# Designing a minibinder against a Sphingomonadaceae tail assembly chaperone

The target was a tail assembly chaperone from Sphingomonadaceae.

Target sequence: MGSLKDVVVKRETVKTAGGDFTVGPLTASDILAIYVAHRGGLQSIFDAYKSGKDPAGIIIDIIATFPDIAAEVIARAADGDECDEATITTARTLDFGAQLDAIEKVGALTVSSVGGLGNLAALVERLAGSLNATMAQQESLSPDGSKTSASSAPSS

Starting binder sequence: NSRRERMRELIERLREIAREFYRIDEELQKPGLSEEEERRLYERTIDNLFKLMETLDKVQEVLAQ

Structure prediction before any mutation:
């Protein structure tokens, strides 16, 4: 049994006219943070995926239509916890070919990352548990004799 | 109470989404994956991520109403 410190995180090199950098996989926290910050744009991307648009076309759409999403994906994958506004600004200014290459590599790395998907699964389970607890708490705190729809928040 | 039942269904969908991520993660740990196998796992991950996003949208709608 190996320790977490022995796990080698695979990285890929992205070549640019201004220099090379490496990217790694997105973490579960990265994925959720990007989703929360860019929900509207990601919904549009999701709709295109469901309609059968190929993955390369989707990445092109991200870069062309949602450059802030593209920049954040690249920046988080490149610098991890060191990611700051300067990293995001640099990622936004990369040429199109470099952005496309970076995002394709980040996607592949994120899918193949053992720690990334396991951590994402655990995060999703934690969210499900929190929602379940919230539902149970509302049941006990609102033993509602009033059926006037005054319970304001919809329940199901 | 259909809204309470809907939230319960969404919670179960989140749990199934988590189980699928664990299954994909387990497959990715196998040595000697072919390029085709890796591509299929990539597609499964993307599909599951979109299911997650769709489910989170529905959870938010239920909580907002």
């Amino acid at each position: 049994m190996g320790s977490l410190k022995d796990v080698v995180v695979k990285r890929e090199t992205v070549k640019t006219a201004g220099g090379d950098f490496t990217v790694g996989p997105l973490t579960a926290s990265d994925i959720l943070a990007i989703y929360v910050a860019h929900r509207g744009g990601l919904q549009s991307i999701f709709d295109a995926y469901k309609s059968g648009k190929d993955p390369a076309g989707i990445i092109i759409d991200i870069i062309a239509t949602f450059p802030d999403i593209a920049a954040e994906v690249i920046a988080r994958a490149a610098d991890g916890d060191e990611c700051d506004e300067a990293t995001i600004t640099t990622a936004r200014t990369l040429d199109f070919g470099a952005q496309l290459d970076a995002i394709e590599k980040v996607g592949a790395l994120t899918v193949s990352s053992v720690g990334g998907l396991g951590n994402l699964a655990a995060l999703v389970e934690r969210l499900a548990g929190s929602l379940n607890a919230t539902m149970a708490q509302q049941e006990s705190l609102s033993p509602d004799g009033s059926k006037t729809s005054a319970s304001s928040a919809p329940s199901s | 109470n259909s809204r309470r039942e809907r939230m319960r269904e969404l919670i179960e969908r989140l749990r199934e989404i988590a189980r699928e991520f664990y299954r994909i993660d387990e497959e990715l740990q196998k040595p000697g994956l072919s390029e085709e196998e890796e591509r299929r796992l990539y597609e499964r991950t993307i599909d599951n991520l979109f299911k997650l996003m769709e489910t989170l949208d529905k959870v938010q709608e239920v909580l907002a109403q």

All structures and effects on binding described here were computational predictions, not measurements.

## The contacts around target Val111 and Val124

The first candidate carried Y42M, in the binder's second helix, and predicted binding was unchanged. Tyrosine had packed against target Ala108 and Val111, whereas methionine kept only Val111. The ring appeared dispensable, and the starting design remained the template.

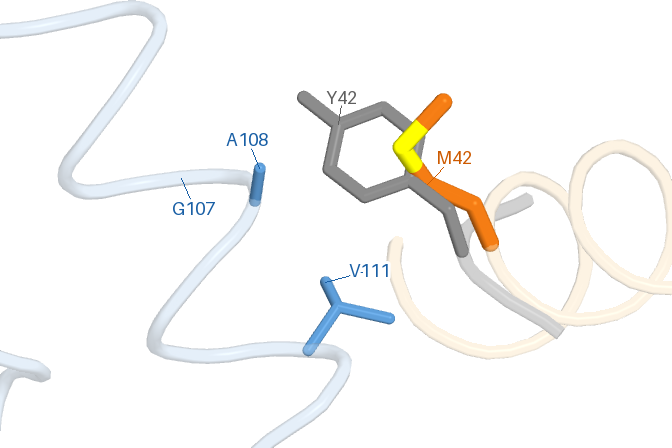
Y42M beside target Gly107, Ala108 and Val111, with the old side chain gray, the new one orange and target residues blue. Dashes in these pictures mark polar contacts in a single prediction; the description keeps to bonds found in a majority of the models.

Combining D25N and L28F in the first helix with M53F in the second gave a better predicted binder. Asn25 kept target Leu117 but let go of Val114, while Phe28 held Val111 and exchanged Ser112 for Leu117. Phe53 lost methionine's backbone hydrogen bond to target Tyr35 but packed against both that ring and Ile31. Aromatic side chains plausibly suited these nonpolar surfaces, although no single mutation could be credited. This candidate became the template.

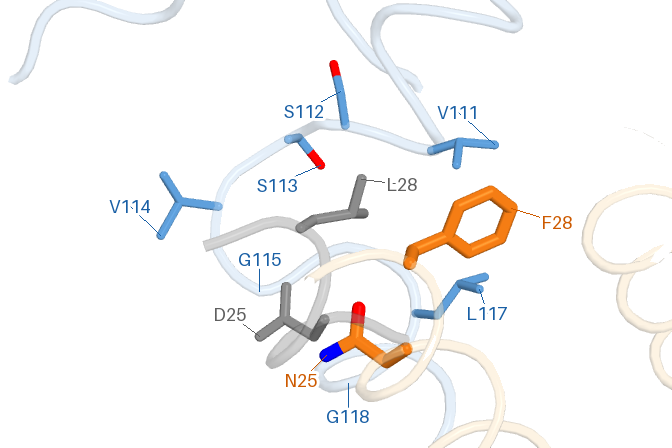
D25N and L28F with target Val111, the Ser112 to Gly115 stretch, Leu117 and Gly118.

The pair L14A and L52G, one in each helix, ranked worse. Both leucines had rested on target Val124, and Leu14 on Ala128 too. Alanine only grazed these residues and glycine made no lasting contact, probably leaving the hydrophobic interface underfilled. Glycine may also have weakened the helix.

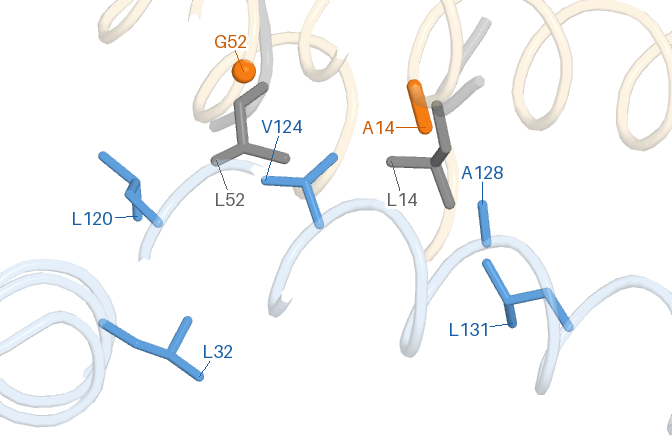
L14A and L52G near target Leu120, Val124, Ala128 and Leu131.

With A18R and I46E, predicted binding was greatly reduced. Arg18 retained alanine's contacts with target Ala121, Val124 and Glu125 and added a salt bridge to the last, but Glu46 largely lost isoleucine's packing on target Tyr49. The salt bridge from binder Arg4 to target Glu139 also disappeared. Crowding at position 18 or charge at position 46 could have outweighed the new ion pair.

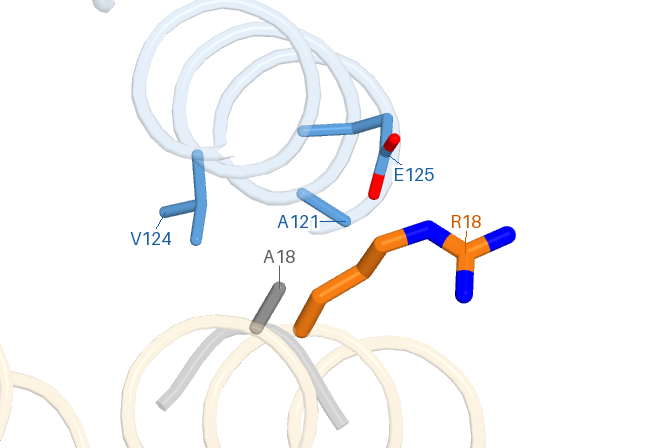
A18R against target Ala121, Val124 and Glu125.

## The ends and flanks of the binding surface

R8M, early in the first helix, left the ranking about level. Arginine had packed on target Met135 and paired with Glu139, while methionine merely brushed Asn132. Those contacts seemed expendable, perhaps because binder Arg4 also reached Glu139. The template kept Arg8.

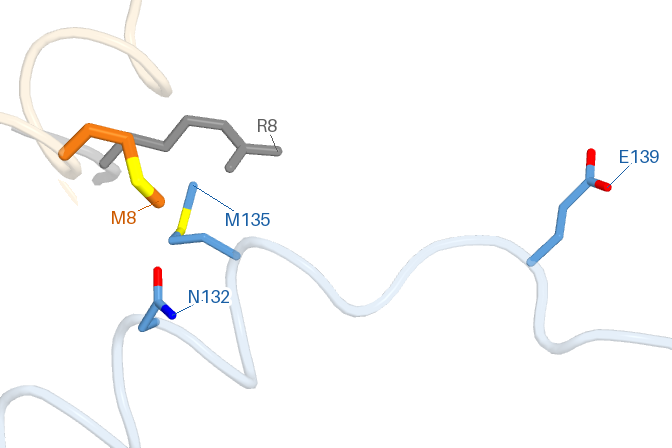
R8M near target Asn132, Met135 and Glu139.

Y42M returned together with V59T, near the end of the second helix, and predicted binding improved. The new residues kept their predecessors' partners, target Val111 and Leu131 respectively. Elsewhere, binder Asn25 gained target Gly118 and binder Phe53 gained target Leu42, although binder Asp57 lost its salt bridge to target Arg39. The earlier neutral result for Y42M hinted at a role for Thr59, but the template had changed since then. Both mutations were carried forward.

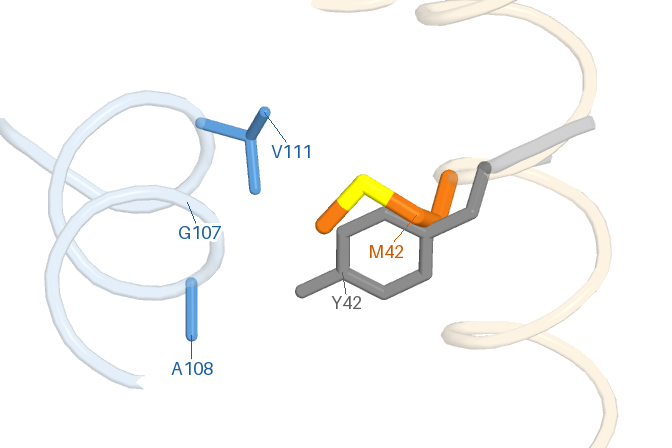
Y42M alongside target Gly107, Ala108 and Val111.

Q29I, late in the first helix, was computed to be unfavorable. Glutamine had lightly touched target Ser112, Ser113 and Val114, and isoleucine found no stable partner. Binder Phe53 lost target Leu42, while the salt bridge from binder Asp57 returned. These small shifts offered no clear explanation.

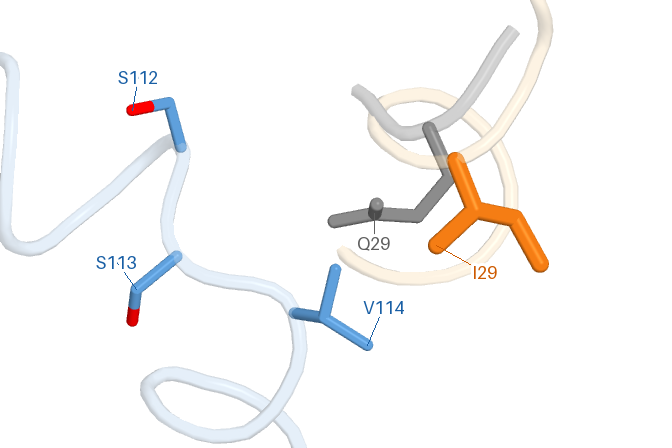
Q29I beside target Ser112, Ser113 and Val114.

Three first-helix mutations, R3L, L14F and F21L, made a poorer predicted binder. Leu3 lost a faint contact with target Gln138. Phe14 kept target Val124 but traded Ala128 for Leu127 and Leu131, and binder Ile11 also lost Ala128. Leu21 held target Leu120 and Ala121 but no longer reached Leu117. Moving bulk along the helix may have spoiled the fit despite preserving its hydrophobic character.

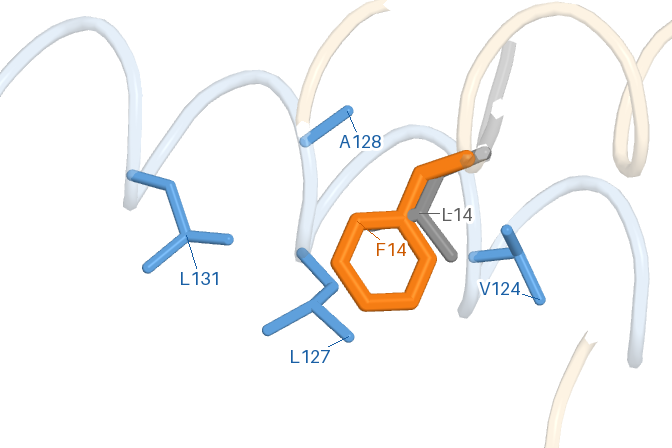
L14F among target Val124, Leu127, Ala128 and Leu131.

E38F, early in the second helix, ranked better. Glutamate had made no persistent target contact, whereas phenylalanine packed on target Ala108 and Val111, apparently extending the nonpolar interface. Binder Asn25 also gained hydrogen bonds to the backbone of target Gly115 and Leu117, although binder Asp47 lost one to target Tyr49. Phe38 entered the template.

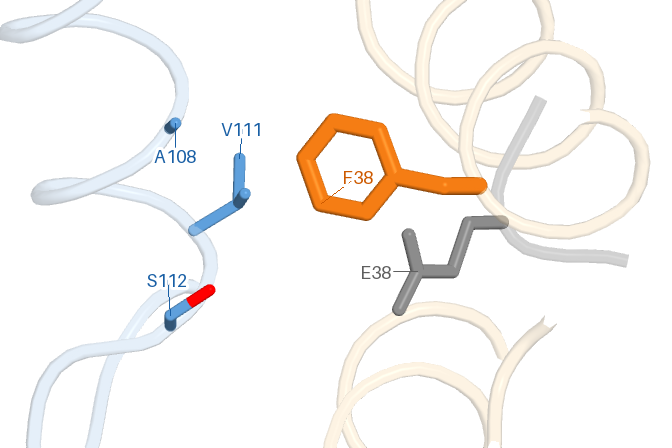
E38F next to target Ala108, Val111 and Ser112.

Placing phenylalanine further along that helix, through D47F, reduced predicted binding. Aspartate had only skimmed target Tyr49, and the ring made no lasting contact. Binder Ile46 and Phe50 both lost their packing on Tyr49, suggesting that the added bulk disturbed its neighbors without finding a surface of its own.

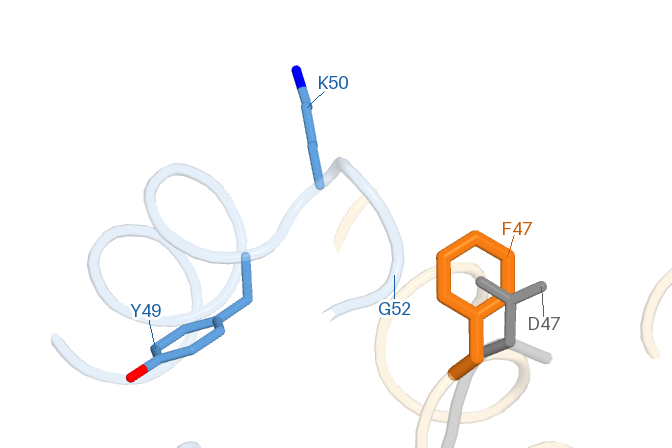
D47F near target Tyr49, Lys50 and Gly52.

## The target's Gly115 loop and adjoining helix

A candidate with F21Y, F28Y and E43K ranked far worse. Both tyrosines kept the contacts of the phenylalanines, including target Leu117, while Lys43 gave up packing on target Pro55 and only grazed Tyr49. Binder Asn25 lost its hydrogen bonds to the target backbone. Hydroxyl groups may have been costly in this nonpolar patch, but their effect could not be separated from the charge reversal.

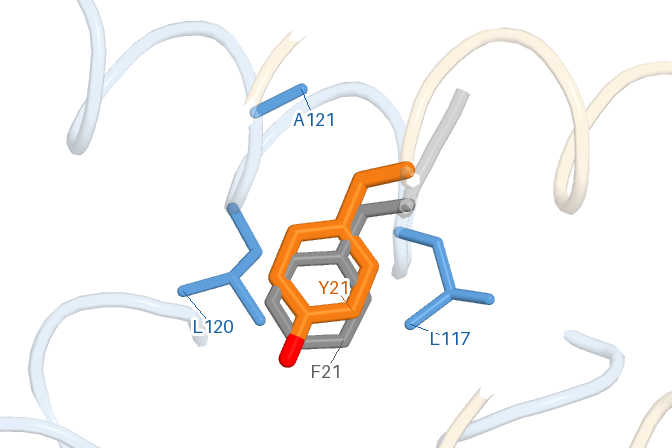
F21Y against target Leu117, Leu120 and Ala121.

Predicted binding also fell sharply with E9R, N25D and F53M. Position 9 stayed clear of the target. Asp25 still packed on target Leu117 and Gly118 but lacked the backbone hydrogen bonds, consistent with a carboxylate being unable to donate them as an amide can. Met53 kept target Tyr35 and Leu42 but lost Ile31. Either reversion to a starting residue could have contributed.

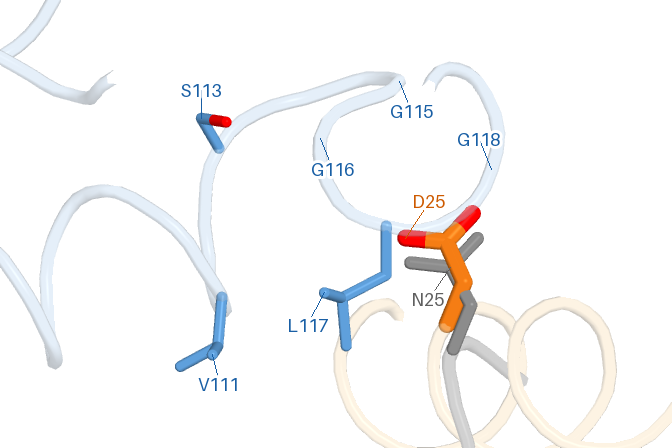
N25D beside target Val111, Ser113 and the Gly115 to Gly118 stretch.

N1S, Y22D and R39E together left predicted binding essentially unchanged, and none was adopted. Binder positions 1 and 39 had no regular target partners before or after. Tyr22 had packed on target Gly118, Ala121 and Glu125 and hydrogen-bonded to the glutamate, whereas aspartate only brushed the first two. The tyrosine seemed less important than its contacts implied, though binder Asp47 regaining its hydrogen bond to target Tyr49 may have compensated.

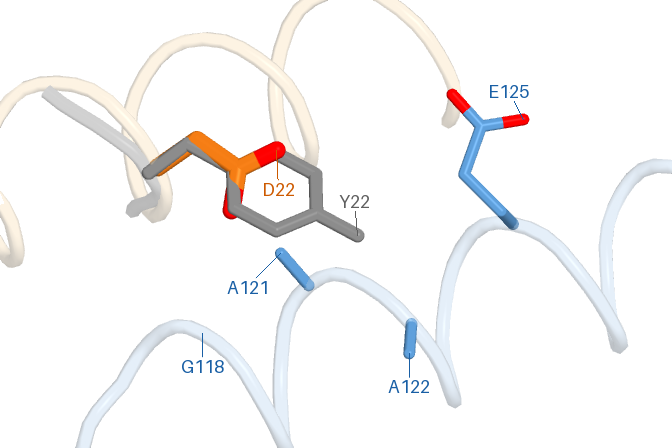
Y22D near target Gly118, Ala121, Ala122 and Glu125.

Y22R paired with F38H was computed to be unfavorable. Arg22 kept target Ala121 and formed a salt bridge with Glu125, but the more polar His38 lost the packing on target Ala108 and Val111. Binder Asn25 also lost its bond to target Gly115. Since position 22 had tolerated aspartate, the loss of Phe38 was the likelier cause.

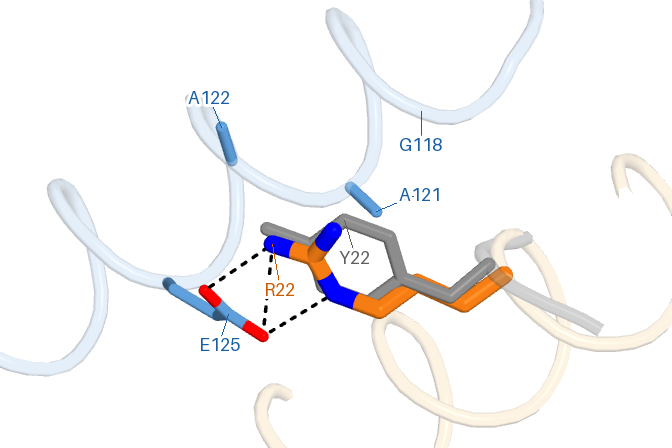
Y22R with target Gly118, Ala121, Ala122 and Glu125.

## The aromatic contacts and hydrophobic center

The second-helix mutations L49I, F53K and D57A produced a much poorer predicted binder. Ile49, like leucine, only skimmed the target. Lys53 kept target Tyr35 but exchanged the nonpolar Ile31 and Leu42 for Gln43. Ala57 lost aspartate's packing and hydrogen bonds with target Tyr35 and its salt bridge to target Arg39. Both hydrophobic and polar recognition of this target helix appeared to suffer, and binder Asn25 lost its backbone bonds as well.

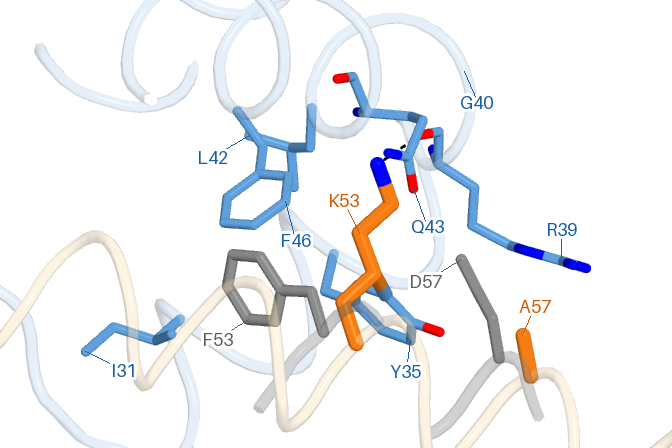
F53K and D57A facing target Ile31, Tyr35, Arg39, Leu42 and Gln43.

F21W with Y22V ranked far below the template. Tryptophan retained target Leu117 and Leu120 but lost Ala121, which Val22 barely reached after shedding tyrosine's other contacts. Binder Asn25 again lost its backbone bonds. The larger ring may have fitted poorly, and valine's low helix propensity could have added to the cost.

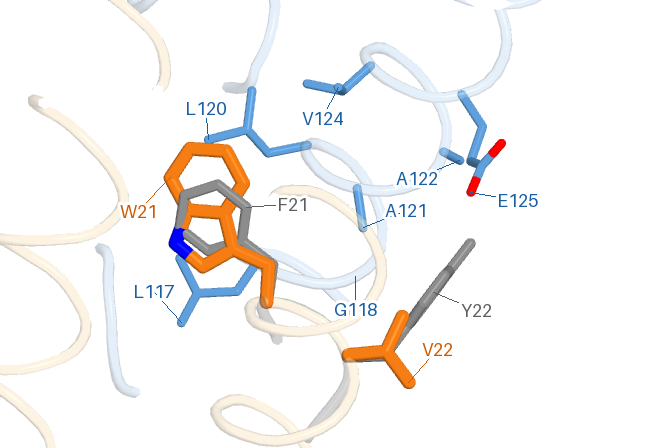
F21W and Y22V along target Leu117, Leu120, Ala121 and Glu125.

The combination of R3E, F50T and F53L was computed to be strongly unfavorable. Glu3 lost a hydrogen bond to target Gln138. Phe50 had packed on target Ile45, Phe46 and Tyr49, whereas threonine only grazed Phe46, and Leu53 kept just target Tyr35. Binder Ile46 and Leu49 picked up target Phe46, but this apparently could not replace the broad coverage of the two rings.

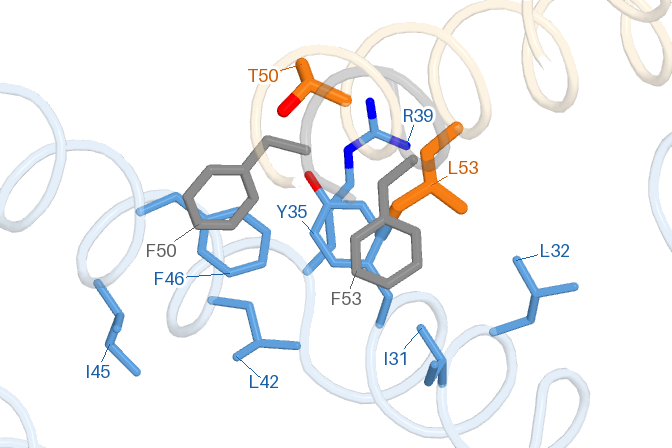
F53L and F50T near target Ile31, Tyr35, Leu42, Ile45 and Phe46.

L52Y and L63P greatly reduced predicted binding. Tyrosine packed on target Val124 as leucine had, while Pro63 lost light contacts with target Leu131 and Thr134. Binder Phe53 lost target Leu42, and binder Asp57 its backbone hydrogen bond with target Tyr35. Crowding by the ring, or proline distorting the end of the helix, might have been responsible.

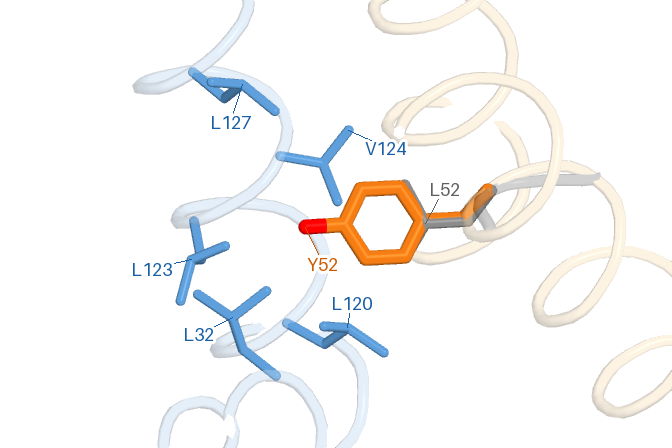
L52Y among target Leu32, Leu120, Leu123, Val124 and Leu127.

With M7L, Q29N and L52D, the candidate ranked far worse. Leu7 kept target Met135 but lost Leu131, Asn29 lost glutamine's faint contacts around target Ser112, and Asp52 scarcely reached target Val124. The backbone bonds of binder Asn25 also vanished. A carboxylate in nonpolar surroundings was a plausible liability, though it was not tested alone.

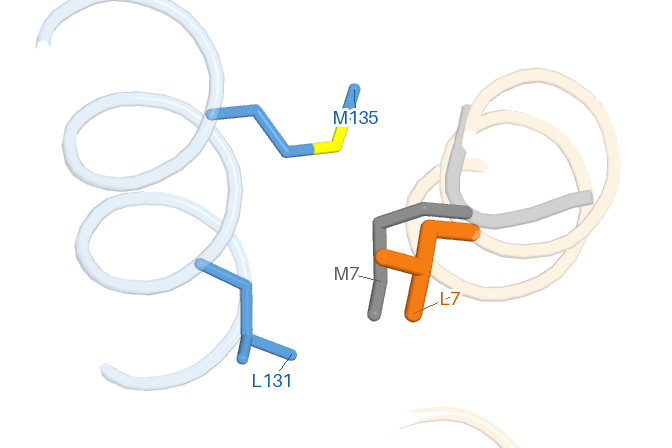
M7L beside target Leu131 and Met135.

## The complete interface

The best design was the template established by E38F, which also carried D25N, L28F, Y42M, M53F and V59T. It ranked far better than the start, and its interface was predicted with confidence.

Final binder sequence: NSRRERMRELIERLREIAREFYRINEEFQKPGLSEEEFRRLMERTIDNLFKLFETLDKTQEVLAQ

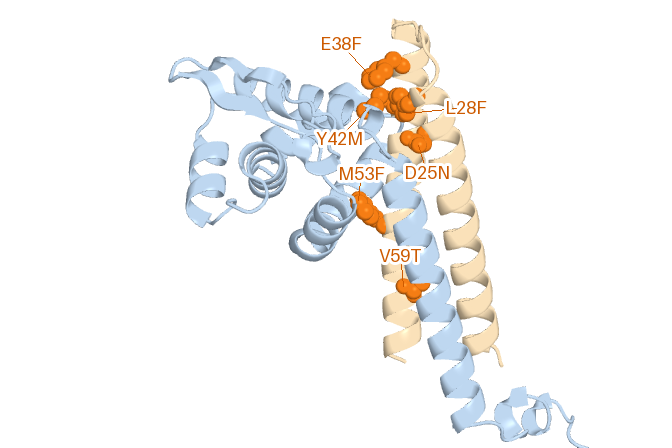
The final complex, with the target pale blue, the binder pale orange and side chains that differ from the start as orange spheres.

The predictions favored a broad nonpolar face on the binder. Phe21, Phe28 and Phe38 covered the target surface running from Ala108 and Val111 to Leu117 and Ala121, with Phe38 the only gain isolated by a single mutation. Binder Phe50 and Phe53 covered the target's Ile31 to Tyr49 region. Around target Val124, the preferred binder residues were leucines at 14 and 52 and a small alanine at 18, while binder Met7, Ile11 and Thr59 met target Leu131.

The favored polar contacts were an amide at binder position 25, bonding to the backbone of target Gly115 and Leu117, and an aspartate at 57, engaging target Tyr35 and Arg39. Binder positions 8, 22 and 42 appeared more tolerant.

The predictions argued against shrinking, enlarging or charging the central hydrophobic residues and against replacing the phenylalanines, though most of that evidence came from combined mutations. They also disfavored hydrophobic residues that found no partner, as at binder positions 29 and 47, and neither candidate with a new salt bridge to target Glu125 ranked better.